# Fitting a nanobody to a CopG family regulator

A surface that mixes hydrocarbon with charge poses an awkward problem: a binder has to cover the nonpolar side chains without stripping water from charged groups it cannot pair. The site here, on a CopG family transcriptional regulator from Chloroflexota, was such a surface, mostly helical, with leucines and isoleucines set among several glutamates and an arginine.

Target sequence: MAESGFAAIQRSQIEITIGELLLSSDYYMRESIVERLRHMIAHADPSLDISKLSEAAREELVEVGLLPEQ

Starting nanobody: QVQLQESGGGLVQAGGSLRLSCTASGRTSSIKVVGWFRQAPGKDREFVAAIAVRIDYSDNAGSVKGRFTISRDNAKNTVYLQMNSLKPEDTAVYYCAAATRSEGRFSEDYLYWGQGTQVTVSS

Predicted structure:
């Protein structure tokens, strides 16, 4: 299945949200951002291609438990 | 493990511009965040800007928003702070700092620090 333009926008928004997480120091803010990421992934368009996320983004998602380790 | 070297400081007239550079060497692949801090005489060190270097996402202190831009060139292991519309109150020693974990506005969260570069803005 080819990734739709809508899914590509969602993937870009996930990248940005991970950037926000990386610059956050506050425990409650970090927890809120992680929950937002969880929701975004759970409701993502089925065509969203996780392999097109940057390696840095995938590593952070693994670290917070939102992607499985390889 | 990581060494940081600032450059680009100097004397400039109010309203002028400077670009600071922070070049990293050593185990640079472990760096997740680079931040700029500044310290004026008799004041506490304060946050200026930070960038998540692998995602290219940045944050600026309110006092410099719109005037300063942080950016990166990962091929050169260098982070830049472009400072425009400089004011006398921007006069300080500017430090770059690096973190290997998620860090933001607090200086105590940064593990590696440069030696600092003086910026002096005359009226």
């Amino acid at each position: 299945m080819a990734e739709s333009g809508f899914a590509a926008i969602q993937r870009s928004q996930i990248e940005i949200t991970i950037g926000e997480l990386l610059l956050s120091s506050d425990y409650y803010m970090r927890e809120s951002i992680v929950e937002r990421l969880r929701h975004m992934i759970a409701h993502a368009d089925p065509s969203l291609d996780i392999s097109k996320l940057s390696e840095a983004a995938r590593e952070e998602l693994v670290e917070v438990g939102l992607l499985p380790e390889q | 493990q990581v060494q940081l070297q600032e450059s680009g400081g100097g004397l400039v007239q109010a309203g002028g511009s400077l670009r600071l550079s922070c070049t990293a060497s050593g185990r640079t692949s472990s760096i997740k965040v680079v931040g700029w801090f500044r310290q004026a005489p008799g004041k506490d060190r304060e946050f200026v800007a930070a960038i998540a270097v692998r995602i290219d996402y940045s944050d600026n202190a309110g006092s410099v928003k719109g005037r300063f831009t942080i950016s990166r060139d990962n091929a050169k292991n260098t982070v830049y702070l472009q400072m425009n519309s400089l004011k006398p109150e921007d006069t300080a020693v500017y430090y770059c700092a690096a973190a290997t974990r998620s860090e933001g506005r607090f200086s105590e969260d940064y593990l590696y620090w440069g030696q600092g570069t003086q910026v002096t803005v005359s009226s």

Every effect described here rests on a computed assessment of a predicted structure, and neither structures nor effects were measured. Numbering runs sequentially along each chain, without an antibody scheme. Each mutant was built on and compared with the reference, the best design up to that point, initially the starting nanobody.

## 1. S102F

Ser102, in the nanobody's CDR3, lay against target Leu22 and hydrogen-bonded to target Arg30. Phenylalanine here was predicted to weaken binding. The mutant could not be placed reliably on the target, perhaps because the ring needed more room than the serine had occupied.

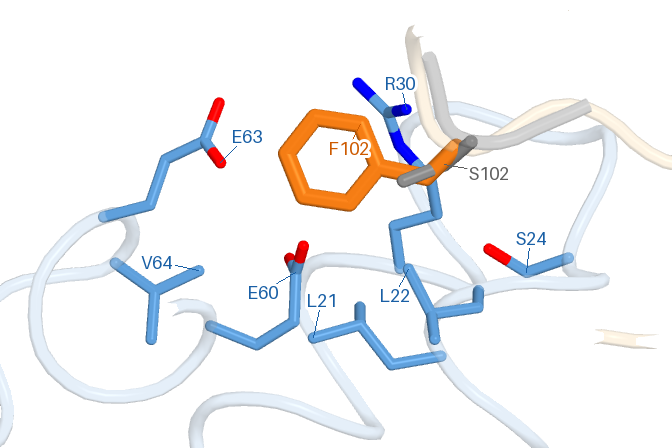
S102F near target Leu22 and Arg30, with the old side chain gray, the new one orange and target residues blue. Here and below, any dashes link polar atoms that lie close in one sampled model; the text counts only contacts that most of the models share.

## 2. G104M

Gly104 of CDR3 only grazed target Leu23 and Ser25. With methionine, predicted binding was reduced, and no dependable complex emerged. Glycine permits backbone angles that other residues resist, so the loop may have needed that freedom, or simply the space.

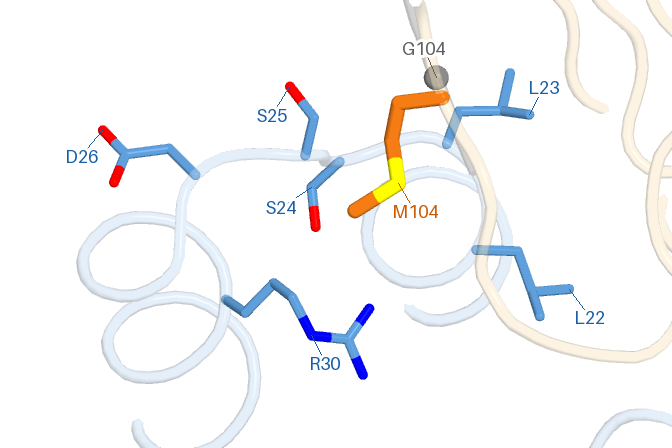
G104M beside target Leu23, Ser24 and Ser25.

## 3. R54T/D59M

In CDR2, Arg54 rested on target Ala56 and formed a salt bridge with target Glu59, while the nanobody's Asp59 just brushed target Leu23. The pair of edits was computed to be unfavorable, and the binding geometry became uncertain. Threonine cannot make the salt bridge, a plausible cost, but neither edit was tested alone.

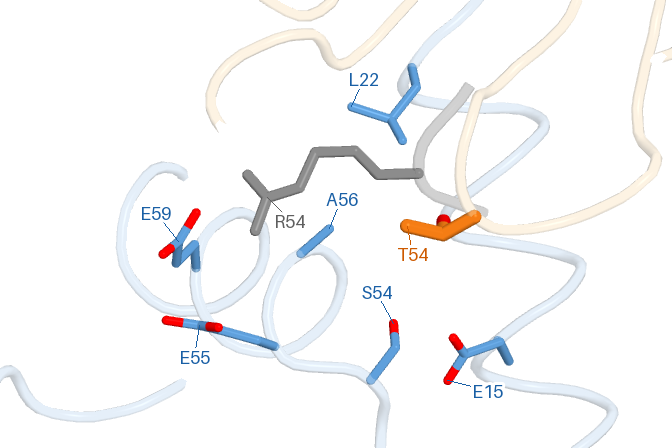
R54T near target Ala56 and Glu59.

## 4. Y57D

Tyr57 of CDR2 lay across target Ile16, Gly19, Glu20 and Leu23. Aspartate was predicted to weaken binding. No trustworthy structure resulted, but the edit probably hurt by removing nonpolar cover from the helix and bringing a negative charge close to Glu20.

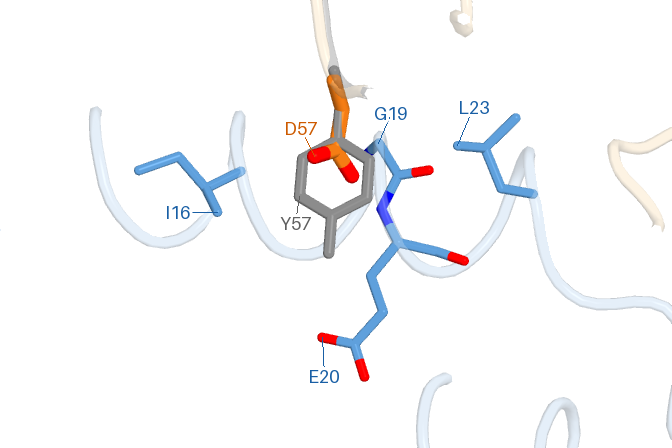
Y57D laid onto the reference pose, with target Ile16, Gly19, Glu20 and Leu23.

## 5. I55L/S102A

Ile55 of CDR2 sat on target Ala56 and Ala57, and Ser102 met target Leu22 and Arg30. Predicted binding was essentially unchanged, so the reference stayed.

Leu55 kept both alanine contacts and added target Ile18 and Leu22, while the nanobody's Tyr57 lost touch with target Ile16. Ala102 still lay on Leu22 and hydrogen-bonded to Arg30 through its backbone. The serine hydroxyl therefore looked dispensable, although the two edits could have offset each other.

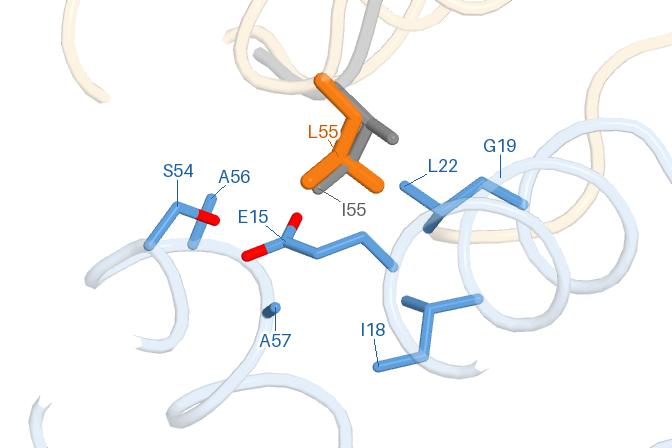
I55L among target Ile18, Leu22, Ala56 and Ala57.

## 6. I51M/A99S

Ile51 of CDR2 made only glancing contact with target Leu23, and Ala99 of CDR3 had no consistent partner on the target. Together the edits were predicted to strengthen binding greatly, and this mutant became the reference.

The contacts did not explain the gain. Met51 and Ser99 were as peripheral as their predecessors, and the nanobody's Phe106 no longer rested on target Ser25. The loops may have been better supported from within, but neither edit could be credited separately.

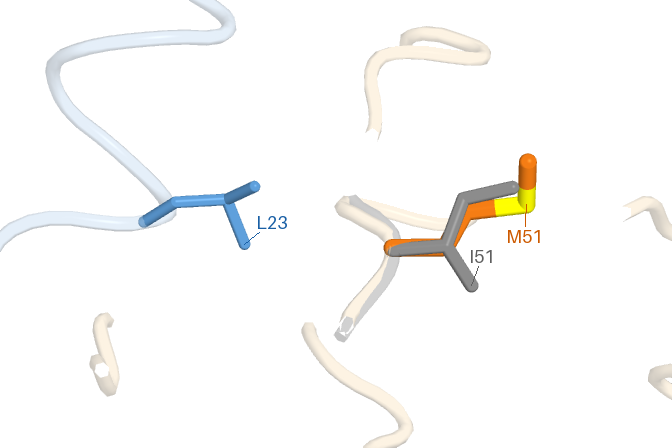
I51M with target Leu23.

## 7. Y57P/S102Y

These edits replaced the nanobody's Tyr57, which covered the target helix from Ile16 to Leu23, and Ser102, which met target Leu22 and Arg30. Predicted binding was sharply reduced, with no credible placement. Proline could have distorted the CDR2 backbone and tyrosine could have crowded Leu22; either might have sufficed.

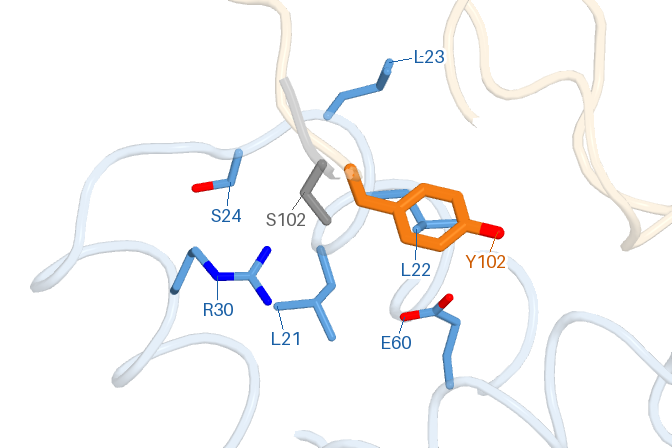
S102Y laid onto the reference pose, near target Leu22 and Arg30.

## 8. Y57Q/E103W

Alongside the change to Tyr57 on the target helix, this mutant altered Glu103 of CDR3, whose backbone hydrogen-bonded to that of target Leu22. The combination was computed to be strongly unfavorable and gave no reliable complex. Lost nonpolar contact at 57 and added bulk at 103 were both possible causes.

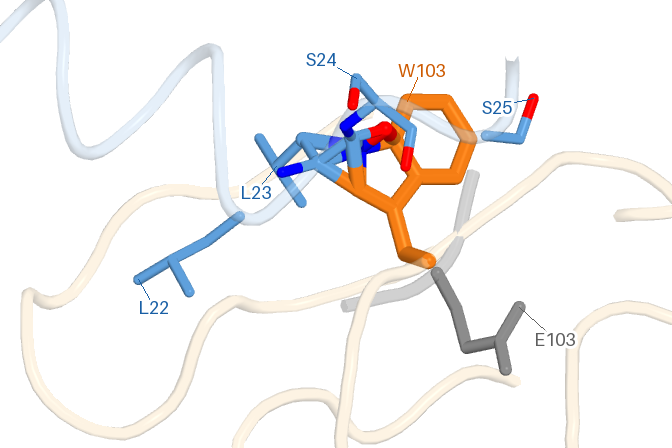
E103W beside target Leu22, Leu23, Ser24 and Ser25.

## 9. S102F

In the reference carrying I51M/A99S, Ser102 still touched target Leu22 and bonded to Arg30. Phenylalanine was predicted to weaken binding severely. Again the nanobody found no settled position, suggesting that those edits had made no room for a ring.

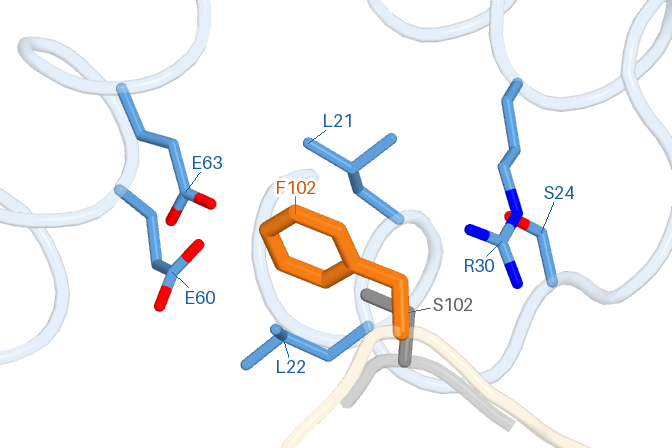
S102F with target Leu21, Leu22, Ser24 and Arg30.

## 10. A52T

Ala52 of CDR2 nestled against target Leu22 and Leu23. Predicted binding was greatly reduced with threonine.

Thr52 kept both leucines and reached target Gly19, and the nanobody's Asp109 gained a hydrogen bond to target Ser25. However, the nanobody's Ile55 lost a contact it had with Gly19 in the reference. The branched, polar side chain probably disturbed a close nonpolar fit, which the added contacts did not make up for.

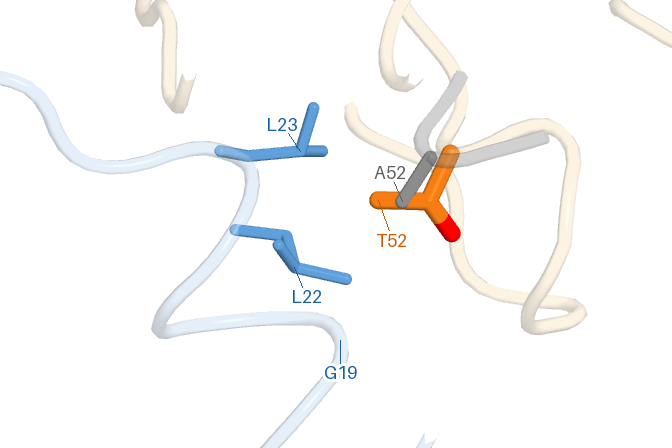
A52T against target Gly19, Leu22 and Leu23.

## 11. Y57Q

Here glutamine alone replaced the nanobody's tyrosine over target Ile16, Gly19, Glu20 and Leu23. The edit was computed to be highly unfavorable, leaving the docking unresolved. Even an uncharged polar side chain apparently suited this patch poorly. This edit could also have accounted for the result of mutant 8, so E103W could not be judged.

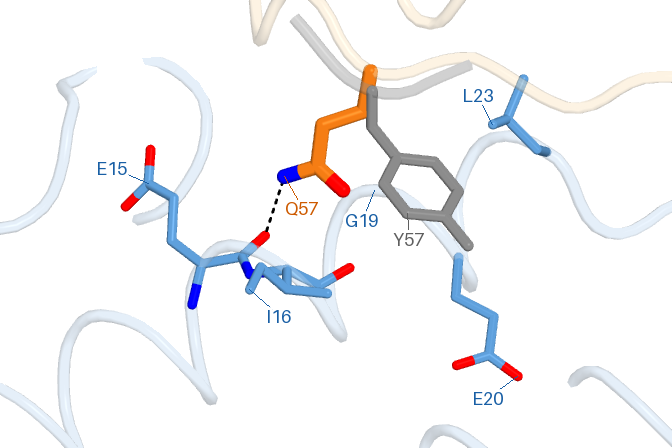
Y57Q over target Ile16, Gly19, Glu20 and Leu23.

## 12. A52Y

The nanobody's Ala52, tucked against target Leu22 and Leu23, became tyrosine. This was predicted to weaken binding markedly, and no convincing complex formed in the model. Taken with threonine, it suggested space for little more than a methyl group.

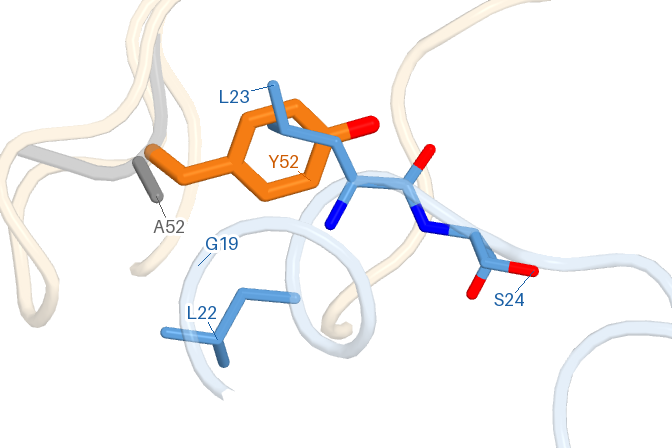
A52Y laid onto the reference pose, near target Gly19, Leu22 and Leu23.

## 13. A50I

Ala50 of CDR2 scarcely reached target Leu23. With isoleucine, predicted binding was improved, and the mutant became the reference. Ile50 packed directly against Leu23, probably filling a gap and shielding more of the leucine from water. Unlike position 52, this position evidently had room to spare.

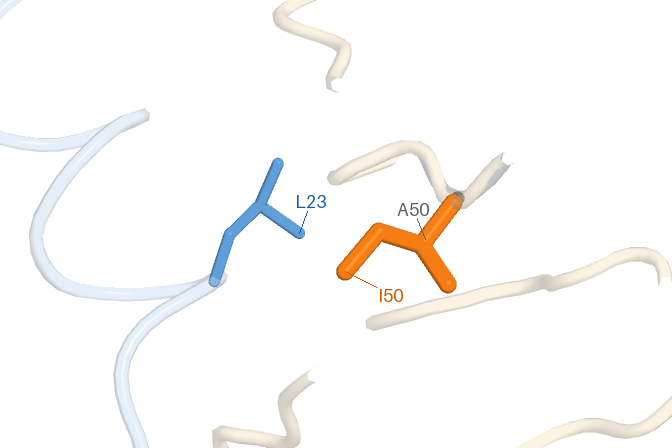
A50I with target Leu23.

## 14. S102F

With Ile50 now present, the nanobody's Ser102 still lay on target Leu22 and bonded to Arg30. Phenylalanine was computed to be strongly unfavorable, and the mutant's position was again uncertain. Fuller packing on Leu23 seemed not to relieve the presumed crowding beside Leu22.

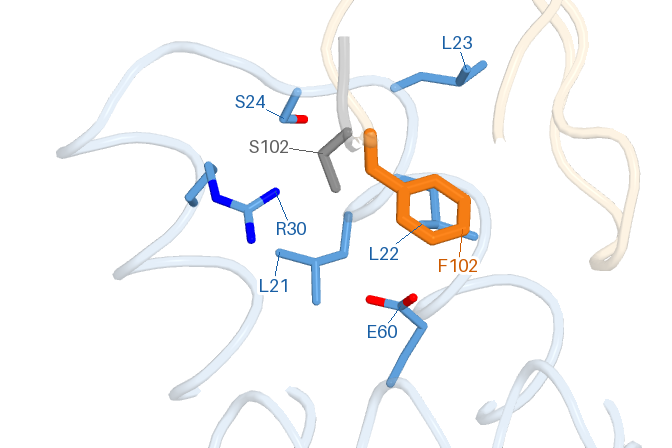
S102F laid onto the reference pose, near target Leu22, Leu23 and Arg30.

## 15. E103A

The nanobody's Glu103 held target Leu22 by a hydrogen bond between the two backbones. Alanine was predicted to strengthen binding, and this mutant took over as the reference.

The backbone bond survived, and the nanobody's Asp109 gained a hydrogen bond to target Ser25. That bond had also appeared with A52T, so it was no guarantee of improvement. Removing an unpaired carboxylate near an acidic target may have mattered more.

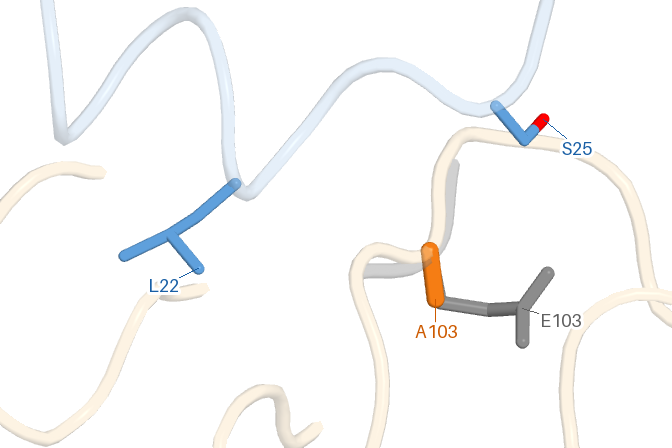
E103A with target Leu22 and Ser25.

## 16. A52T/S102F

The nanobody's Ala52 touched target Leu22 and Leu23, and its Ser102 touched Leu22 and bonded to Arg30. With both replaced, predicted binding was heavily reduced.

This time the phenylalanine mutant could be placed. Phe102 lay on Leu22 and Arg30 without the hydrogen bond, Thr52 added target Gly19, and the nanobody's Phe106 returned to target Ser25. Meanwhile its Ile55 lost target Glu15, Gly19 and Leu22, suggesting that the extra bulk was accommodated at the expense of CDR2 packing.

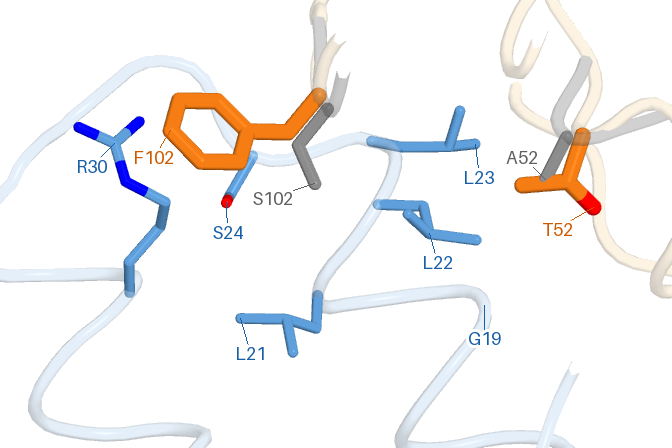
A52T/S102F around target Gly19, Leu22, Leu23 and Arg30.

## 17. Y57V

The nanobody's Tyr57 still spanned target Ile16, Gly19, Glu20 and Leu23. Valine left predicted binding about the same, and the reference was kept. Val57 retained only Ile16 and Gly19. Set against aspartate and glutamine, which were tried on earlier references, this suggested that nonpolar cover of those two residues mattered more than an aromatic ring.

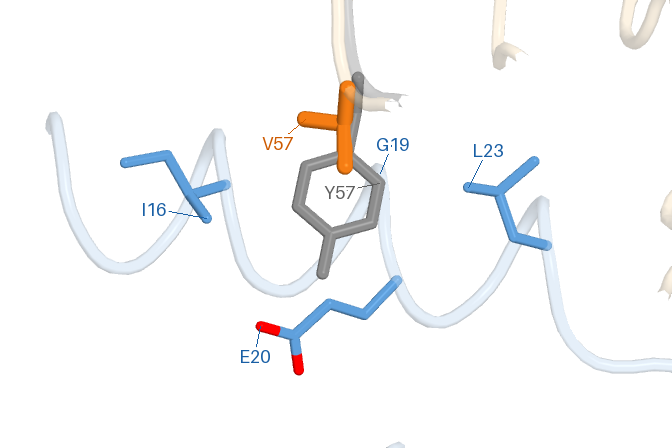
Y57V with target Ile16, Gly19, Glu20 and Leu23.

## What this target wants from a binder

The best design was mutant 15, carrying A50I/I51M/A99S/E103A. Its interface was modelled with confidence, and its predicted binding was greatly improved over the start.

Final nanobody: QVQLQESGGGLVQAGGSLRLSCTASGRTSSIKVVGWFRQAPGKDREFVAIMAVRIDYSDNAGSVKGRFTISRDNAKNTVYLQMNSLKPEDTAVYYCAASTRSAGRFSEDYLYWGQGTQVTVSS

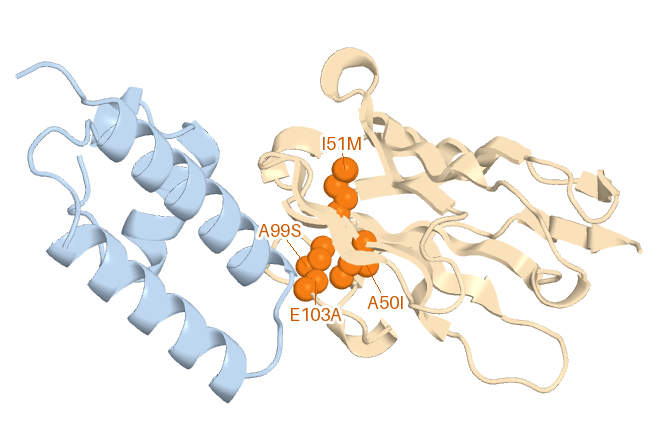
The final complex, with the target pale blue, the nanobody pale orange and side chains that differ from the start as orange spheres.

The predictions favored a close nonpolar fit around target Leu22 and Leu23. On the nanobody, that meant isoleucine at 50 and alanine at 52, beside the unedited Val33. Nonpolar side chains at 55 and 57 extended the cover along the target helices, with valine serving about as well as tyrosine at 57. Met51 and Ser99 were favored as a pair, for reasons the contacts left open.

In CDR3, the predictions favored small residues: serine or possibly alanine at 102, alanine at 103 and glycine at 104, with hydrogen bonds to target Arg30 and the Leu22 backbone preserved. Positive side chains met the target's glutamates, Lys32 pairing with Glu60 and Glu63 and Arg54 with Glu59, though neither was tested in isolation.

The changes to avoid, on these predictions, were enlarging position 52, placing an aromatic ring at 102 or methionine at 104, and putting aspartate or glutamine at 57.